# Designing a minibinder against ribonuclease VapC

Target, ribonuclease VapC from Planctomycetota: MAESNLILIDTCIWLPFFNRPHSDEKRHLDRLLDENRAAITGEVLYEILVGFRRNEQADWVASALFGVALIEPTWDEWRAGARLVRELRARGHSIPLTDVLLSAVALERGCAVYTIDPHFDLIPRLLKFHPE

Starting design, a 93-residue minibinder: DQALMNALKDPQQRAGLRLALRVLPPEGRRDFLRRLREALARGLSDAEFAHTFMRIMLDIYILYIPGDDDDDDDEYALEAAYWARKGGRRARR

Predicted starting complex, target first:
């Protein structure tokens, strides 16, 4: 499916994208955006917008990100996320709920996640985007 | 520019143009409008234009909007605040 070609971009990539124009994250995300392969979830969008100090900055970025694929979890994906939280807890792992939900969406859709957050290393079978 | 506003059928694109005209410095405004006019002249499909408009908005933001970013502590503080909300752990150095 076309969705399996999408890369779900975690919030921690967007920070250097906006703030450090010479970062590796900026370069790699530019490529994914240009290839129309970048996607975000609603919770990632929310975290991005919280990171701006002024409403005008946040409004601009929101307007721009409207052109990025927004993936809303399905009913079953919400439930899969909750099951994944319980599985991780049974293994002794406490991972932020938003990271687990992002991962559950990625797993259900066969999408890779682009992140530098090591929490994602604890999630079984998660595909991660490895930029060159 | 009212002609450009009328050419944009998507309310989110019109909101973006209105914001750009309000907040960009003169050189950024000229660059934004040039890119927008070029994109409109290409005869793109609605989906292709939406993608192009998104790229223009992101590129112009990065080029012209961090105008008062002489304070490196602001960048570090915002990133630290993000990781603090994630539970206090630092993900990288």
């Amino acid at each position: 499916m076309a969705e399996s070609n999408l890369i779900l971009i975690d919030t921690c990539i967007w920070l250097p994208f906006f703030n450090r124009p010479h970062s590796d994250e900026k370069r790699h995300l530019d490529r994914l955006l240009d290839e129309n392969r970048a996607a975000i979830t609603g919770e990632v969008l929310y975290e991005i917008l919280v990171g701006f100090r002024r409403n005008e900055q946040a409004d601009w970025v929101a307007s721009a990100l409207f052109g990025v694929a927004l993936i809303e979890p399905t009913w079953d994906e919400w439930r899969a996320g909750a099951r994944l939280v319980r599985e991780l807890r049974a293994r002794g792992h406490s991972i932020p709920l938003t990271d687990v939900l992002l991962s559950a969406v990625a797993l259900e859709r066969g999408c890779a996640v682009y992140t530098i957050d090591p929490h994602f290393d604890l999630i079984p079978r998660l595909l991660k985007f490895h930029p060159e | 520019d009212q002609a450009l506003m009328n050419a944009l059928k998507d309310p989110q694109q019109r909101a973006g143009l209105r914001l750009a005209l309000r907040v960009l410095p003169p050189e950024g405004r000229r660059d934004f409008l040039r890119r927008l006019r070029e994109a409109l002249a290409r005869g793109l499909s609605d989906a292709e234009f939406a993608h192009t408009f998104m790229r223009i908005m992101l590129d112009i933001y990065i080029l012209y909007i961090p105008g008062d970013d002489d304070d490196d502590d602001d960048e570090y503080a915002l990133e630290a605040a993000y990781w603090a909300r994630k539970g206090g752990r630092r993900a990288r150095r």

The site is largely helical. Binder helices 2 and 4 surround the target's W60, and helix 4 continues across the target's F17, F18 and L33 to its acidic D30 and D34. Binder helix 5 lies over the target's C12 and L15 and reaches E47 and D99. Every structure and outcome here comes from computation, not measurement.

Each design is built on and compared with the reference, the best so far, which is initially the starting design.

## Helix 4 and the flanking helices

R55A with L58Q comes out far behind in the prediction. Binder R55 forms salt bridges with the target's D30 and D34, while binder L58 rests on the target's F17, F18 and A64. The edited binder has no reliable pose, plausibly because it gives up both charge pairing and nonpolar packing.

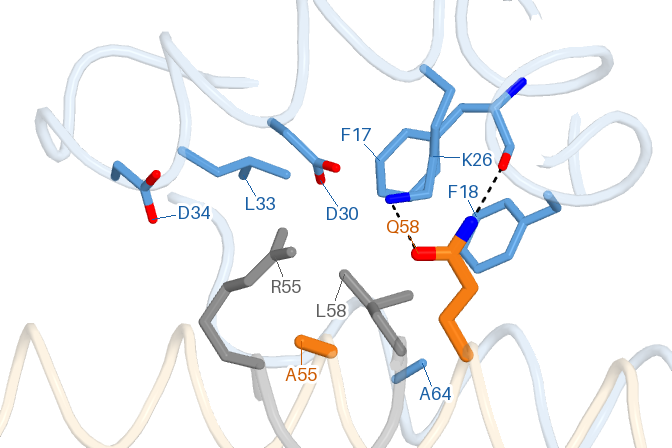
Binder edits R55A and L58Q near the target's F17, F18, D30 and D34, with old side chains gray, new ones orange and target residues blue. These views use one predicted model apiece and draw its polar contacts as dashes; the description keeps to bonds found in a majority of the models.

E79R with A91Q finishes level with the reference. Reversing the charge at binder position 79 removes a salt bridge to the target's R20, leaves only a graze of its L15, and accompanies a shift in pose. Binder position 91 has no stable contact either way.

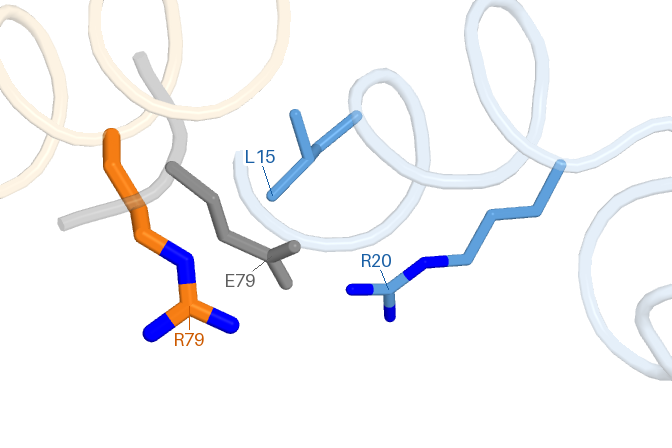
Binder edit E79R beside the target's L15 and R20.

I62F with R93Q comes out ahead in the prediction and becomes the reference. The binder's isoleucine touches the target's F17 and K26, and phenylalanine extends that reach to F18 and P21. Binder position 93 stays off the target, so the added packing is the likelier cause, though it is not isolated.

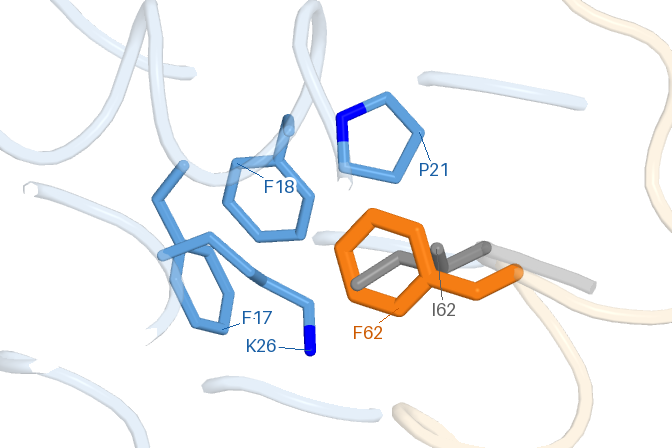
Binder edit I62F among the target's F17, F18, P21 and K26.

Q12P with I60F also moves ahead, and both edits join the reference. Binder P12 keeps the contact with the target's F66 and gains a backbone hydrogen bond to its S63, while binder F60 lies against the target's W60 as isoleucine did. Binder G16 and I65 pick up backbone hydrogen bonds to the target's S63 and R54, respectively. The pair may seat the binder better around this helix.

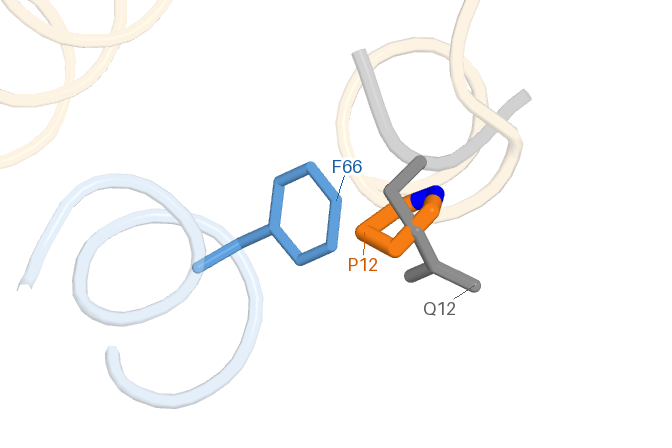
Binder edit Q12P beside the target's F66.

## Helix 5 and the aromatic patch

L78M with R89K leaves the prediction essentially unchanged. The binder's leucine touches the target's G51, and the longer methionine also reaches its L15 and F52, without evident benefit. Neither residue at binder position 89 holds a contact.

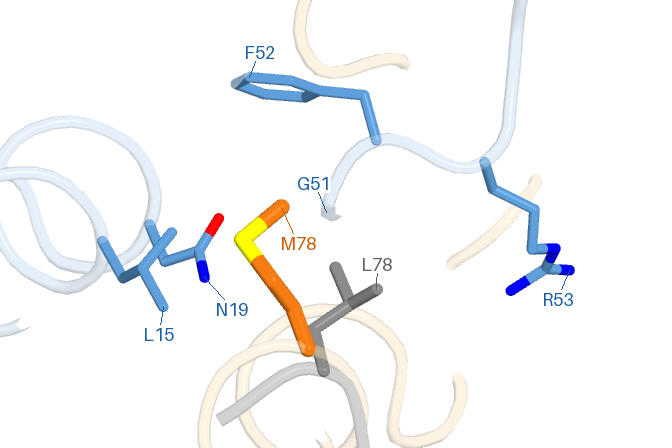
Binder edit L78M near the target's L15, G51 and F52.

Paired with D70E, L78M again ties with the reference. Methionine makes the same added contacts, and binder position 70 remains a loop residue with no steady partner.

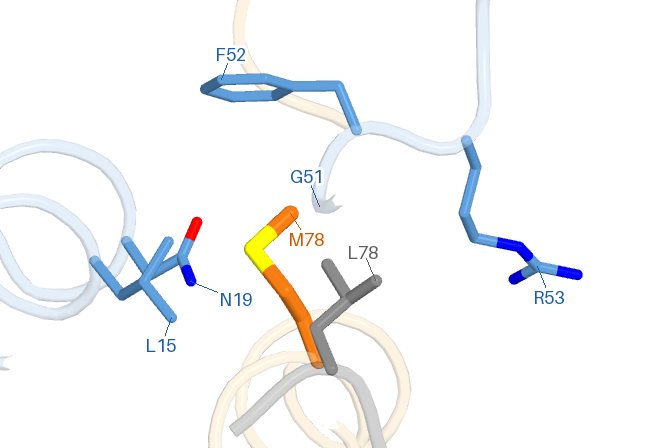
Binder edit L78M with the target's L15, N19, G51, F52 and R53.

P12R with F62L falls behind in the prediction. Binder R12 still meets the target's F66, but the backbone hydrogen bonds from binder positions 12 and 16 to the target's S63 disappear. Binder L62 retains the target's F17 and F18 but loses its K26. Either change could be responsible.

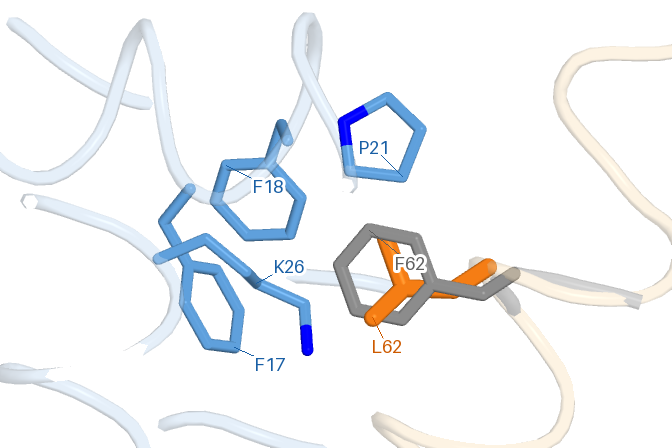
Binder edit F62L near the target's F17, F18 and K26.

L58Y with I65L lands far behind. Binder Y58 hydrogen-bonds to the backbone of the target's F17 and leaves its A64 for K26, suggesting that the ring fits poorly in leucine's place. Binder L65 keeps the target's W60 but loses Q57 and the backbone hydrogen bond to R54. The salt bridge from binder R22 to the target's E56 also breaks.

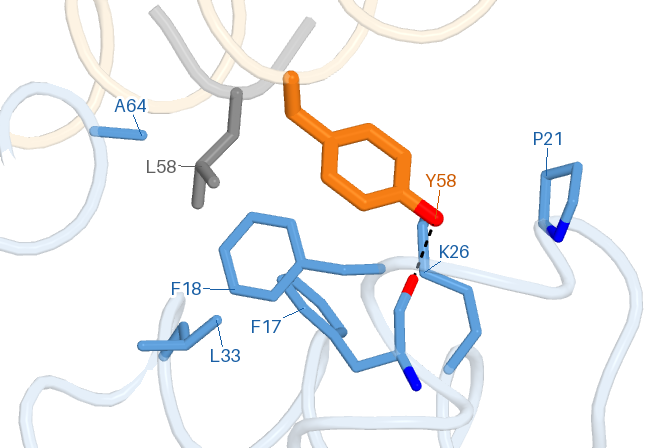
Binder edit L58Y among the target's F17, F18, K26 and A64.

E75Q with Y82F makes no appreciable difference. Binder position 75 stays against the target's N19, and binder F82 preserves tyrosine's packing on the target's T11, C12 and L15 while adding E47. Neither the charge nor the hydroxyl seems necessary.

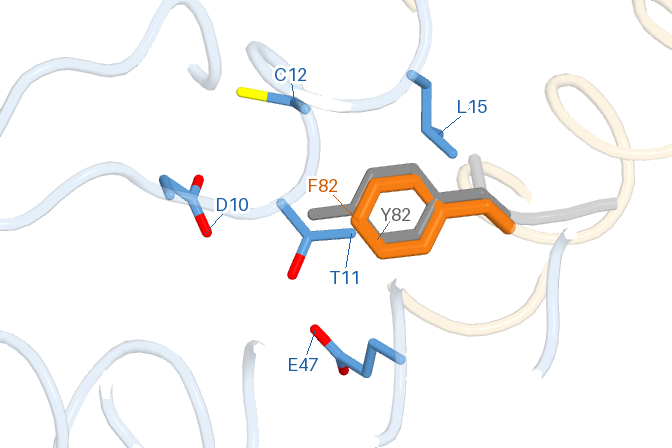
Binder edit Y82F near the target's T11, C12, L15 and E47.

For K86Y with R92L, the prediction is a draw. Binder K86 forms salt bridges with the target's E47 and D99, hydrogen-bonds to its T98 and touches P96. Tyrosine keeps none of this, and binder position 92 remains unengaged. The pose shifts and binder R89 pairs with the target's D99, which may compensate.

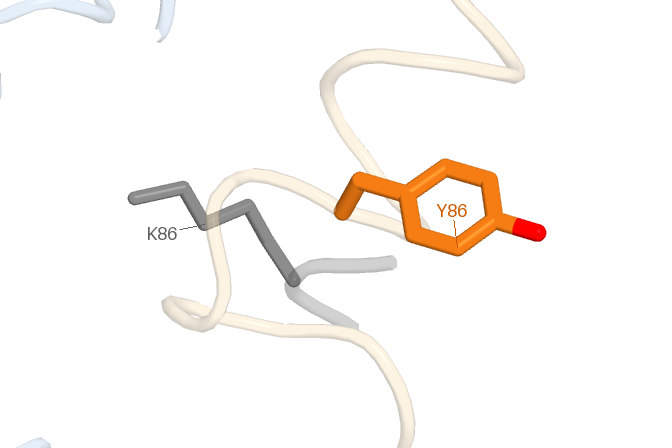
Binder edit K86Y, with the old binder overlaid on the new pose and no target residue close enough to draw.

L78M with R92P comes out even. Binder M78 now adds the target's L15 and N19 to its G51 contact, and binder P92, where arginine had no partner, just brushes the target's I116. Extra contact at this edge again brings no predicted gain.

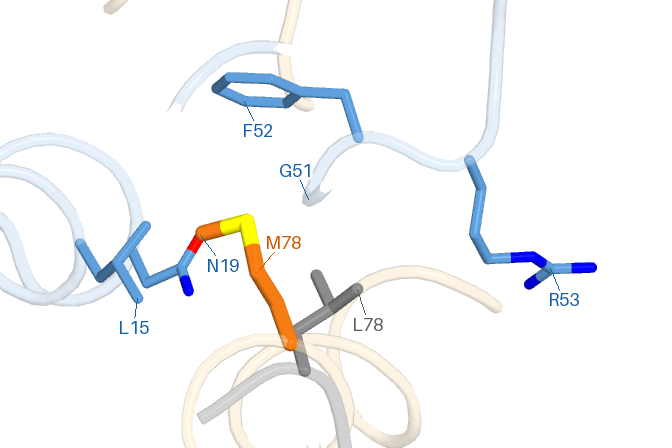
Binder edit L78M near the target's L15, N19 and G51.

## Around the target's W60 and D34

R22Q with M57V drops far behind in the prediction. Neutral glutamine loses binder R22's salt bridge to the target's E56. Binder V57 keeps methionine's contacts with the target's W60 and A64, but binder F60 slips off that tryptophan. Lost charge pairing and looser packing could both contribute.

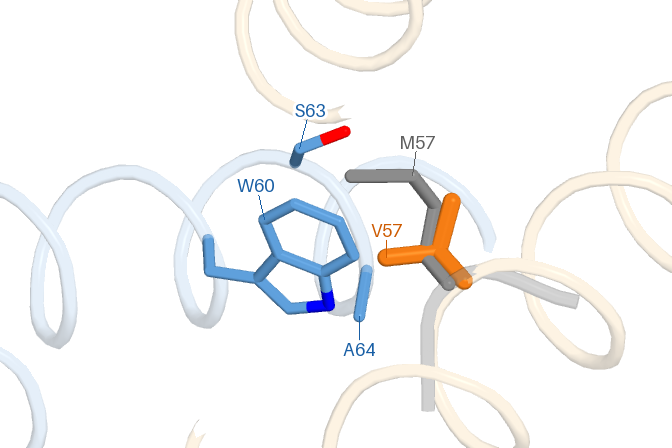
Binder edit M57V beside the target's W60 and A64.

H51K with Y82R keeps pace with the reference. Binder K51 stays against the target's D34 and N36, moving histidine's hydrogen bond from the backbone of the target's L33 to that of D34. Binder R82 abandons tyrosine's packing on the target's T11, C12 and L15, and the pose shifts. Helix 5 appears able to lose considerable contact at little cost.

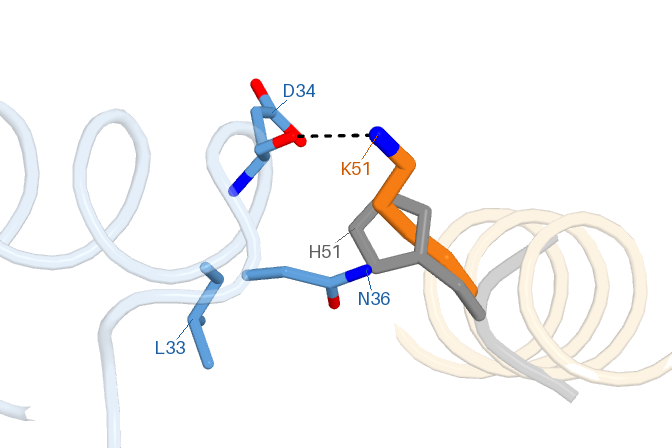
Binder edit H51K near the target's L33, D34 and N36.

L19Y with H51Y comes out far behind. Binder Y19 keeps leucine's packing on the target's D59 and W60 and adds a hydrogen bond to D59. Binder Y51 hydrogen-bonds to the target's D34 but loses N36 and the bond to L33's backbone. Binder I65 also loses its bond to the target's R54. The larger rings may disturb the fit, although the contacts hardly explain so large a drop.

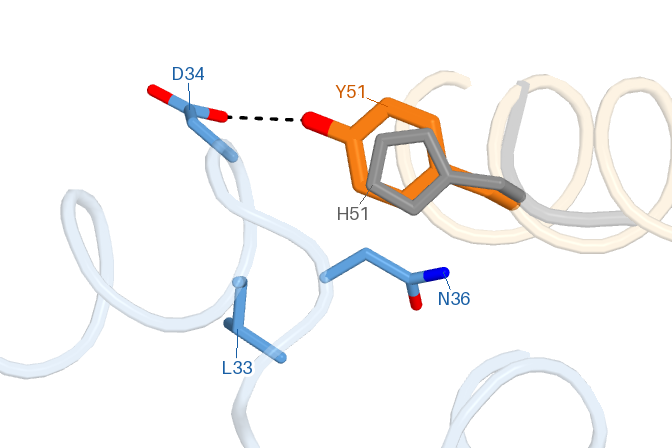
Binder edit H51Y near the target's L33, D34 and N36.

With A20K and A91N, the prediction falls far short of the reference. The binder's alanine touches the target's W60, and lysine adds D59 and a hydrogen bond to S63, while binder position 91 stays free. However, binder L19 leaves the target's W60, and binder R22 and I65 lose their links to the target's E56 and R54. The long side chain probably displaces its neighbors.

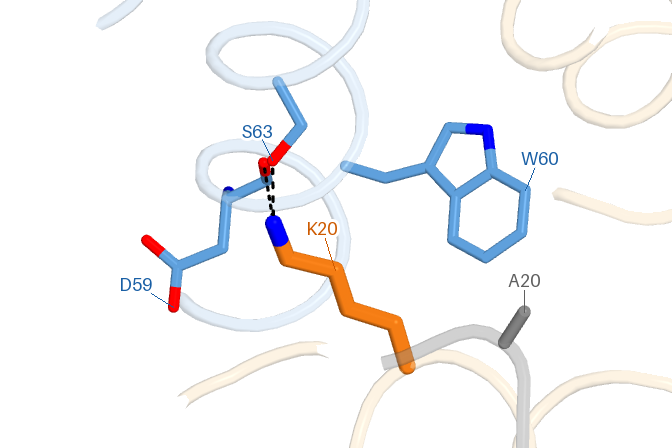
Binder edit A20K beside the target's D59, W60 and S63.

## Charged and polar contacts along the site

V23L with F62E ends up on a par with the reference. Binder L23 keeps valine's contact with the target's W60 and adds E56. Binder E62 exchanges packing on the target's F17, F18 and K26 for a salt bridge to that lysine, so a ring is not essential here, at least alongside V23L.

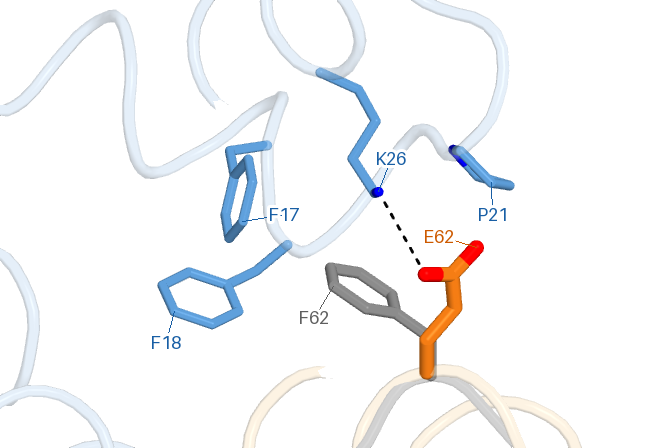
Binder edit F62E near the target's F17, F18 and K26.

G16N with F62D trails far behind in the prediction. Binder D62 likewise trades ring packing for a salt bridge to the target's K26. Binder N16 puts a side chain against the target's S63, where glycine bonded through its backbone, and binder P12 and R22 lose their links to the target's S63 and E56. Crowding at position 16 is plausible, but aspartate's shorter reach may matter too.

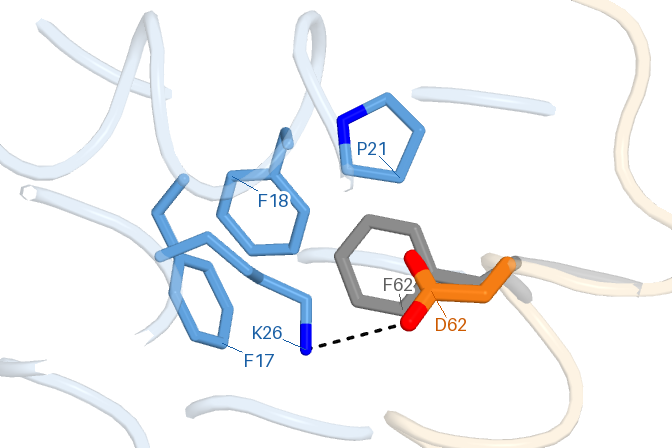
Binder edit F62D near the target's F17, F18 and K26.

Q13L with R55Q finishes far behind. Binder Q13 only grazes the target's S63, and leucine has no steady contact. Binder Q55 loses arginine's salt bridges to the target's D30 and D34, scarcely reaching D30, and binder I65 loses its bond to the target's R54. As with R55A, the missing positive charge is the main suspect.

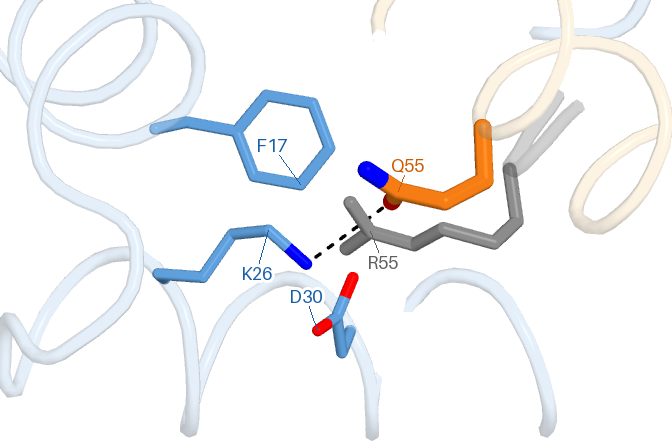
Binder edit R55Q near the target's K26 and D30, with the old binder overlaid on the new pose.

A50V with E79D comes out level. Binder V50 meets the target's F66, where alanine only skimmed G67. The shorter binder D79 gives up the target's L15 and R20, and in a shifted pose its backbone hydrogen-bonds to that of the target's G51. Gains and losses seem to balance.

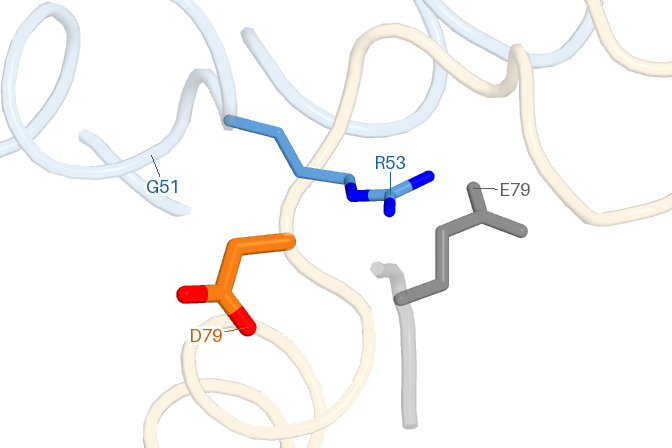
Binder edit E79D near the target's G51 and R53, with the old binder overlaid on the new pose.

## What the target wants

The best design carries Q12P, I60F, I62F and R93Q. It comes out ahead of the starting design, with a confidently predicted interface.

Final design: DQALMNALKDPPQRAGLRLALRVLPPEGRRDFLRRLREALARGLSDAEFAHTFMRIMLDFYFLYIPGDDDDDDDEYALEAAYWARKGGRRARQ

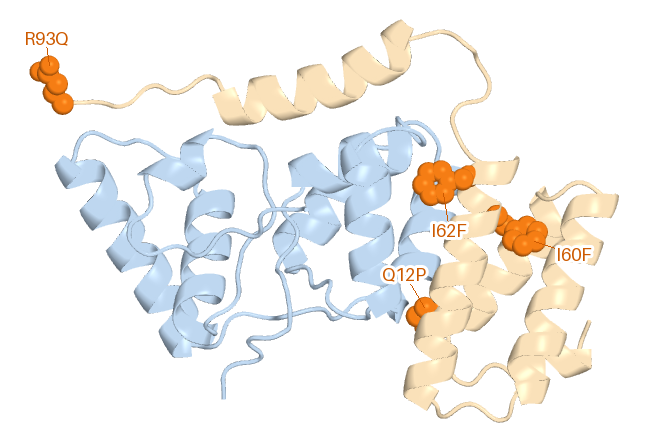
The final complex, with the target pale blue, the binder pale orange and side chains that differ from the start as orange spheres.

The predictions favor an interface carried by binder helices 2 and 4, though paired edits leave individual contributions uncertain. The target's W60 is enclosed by nonpolar binder residues L19, A20, V23, L24, M57, F60, Y61 and I65. Its F17 and F18 suit leucine at binder position 58 and phenylalanine at 62, where glutamate pairing with the target's K26 is a possible alternative. Binder P12 and G16 allow a close backbone approach to the target's S63, and binder R22 and R55 supply positive charge for the target's E56 and its D30 and D34, respectively.

The predictions argue against neutralizing those arginines, enlarging binder positions 16 or 20, placing glutamine or tyrosine at 58, or introducing tyrosines at 19 and 51 together. Helix 5 and the binder's tail tolerate varied side chains, but added contacts there bring no predicted gain in binding.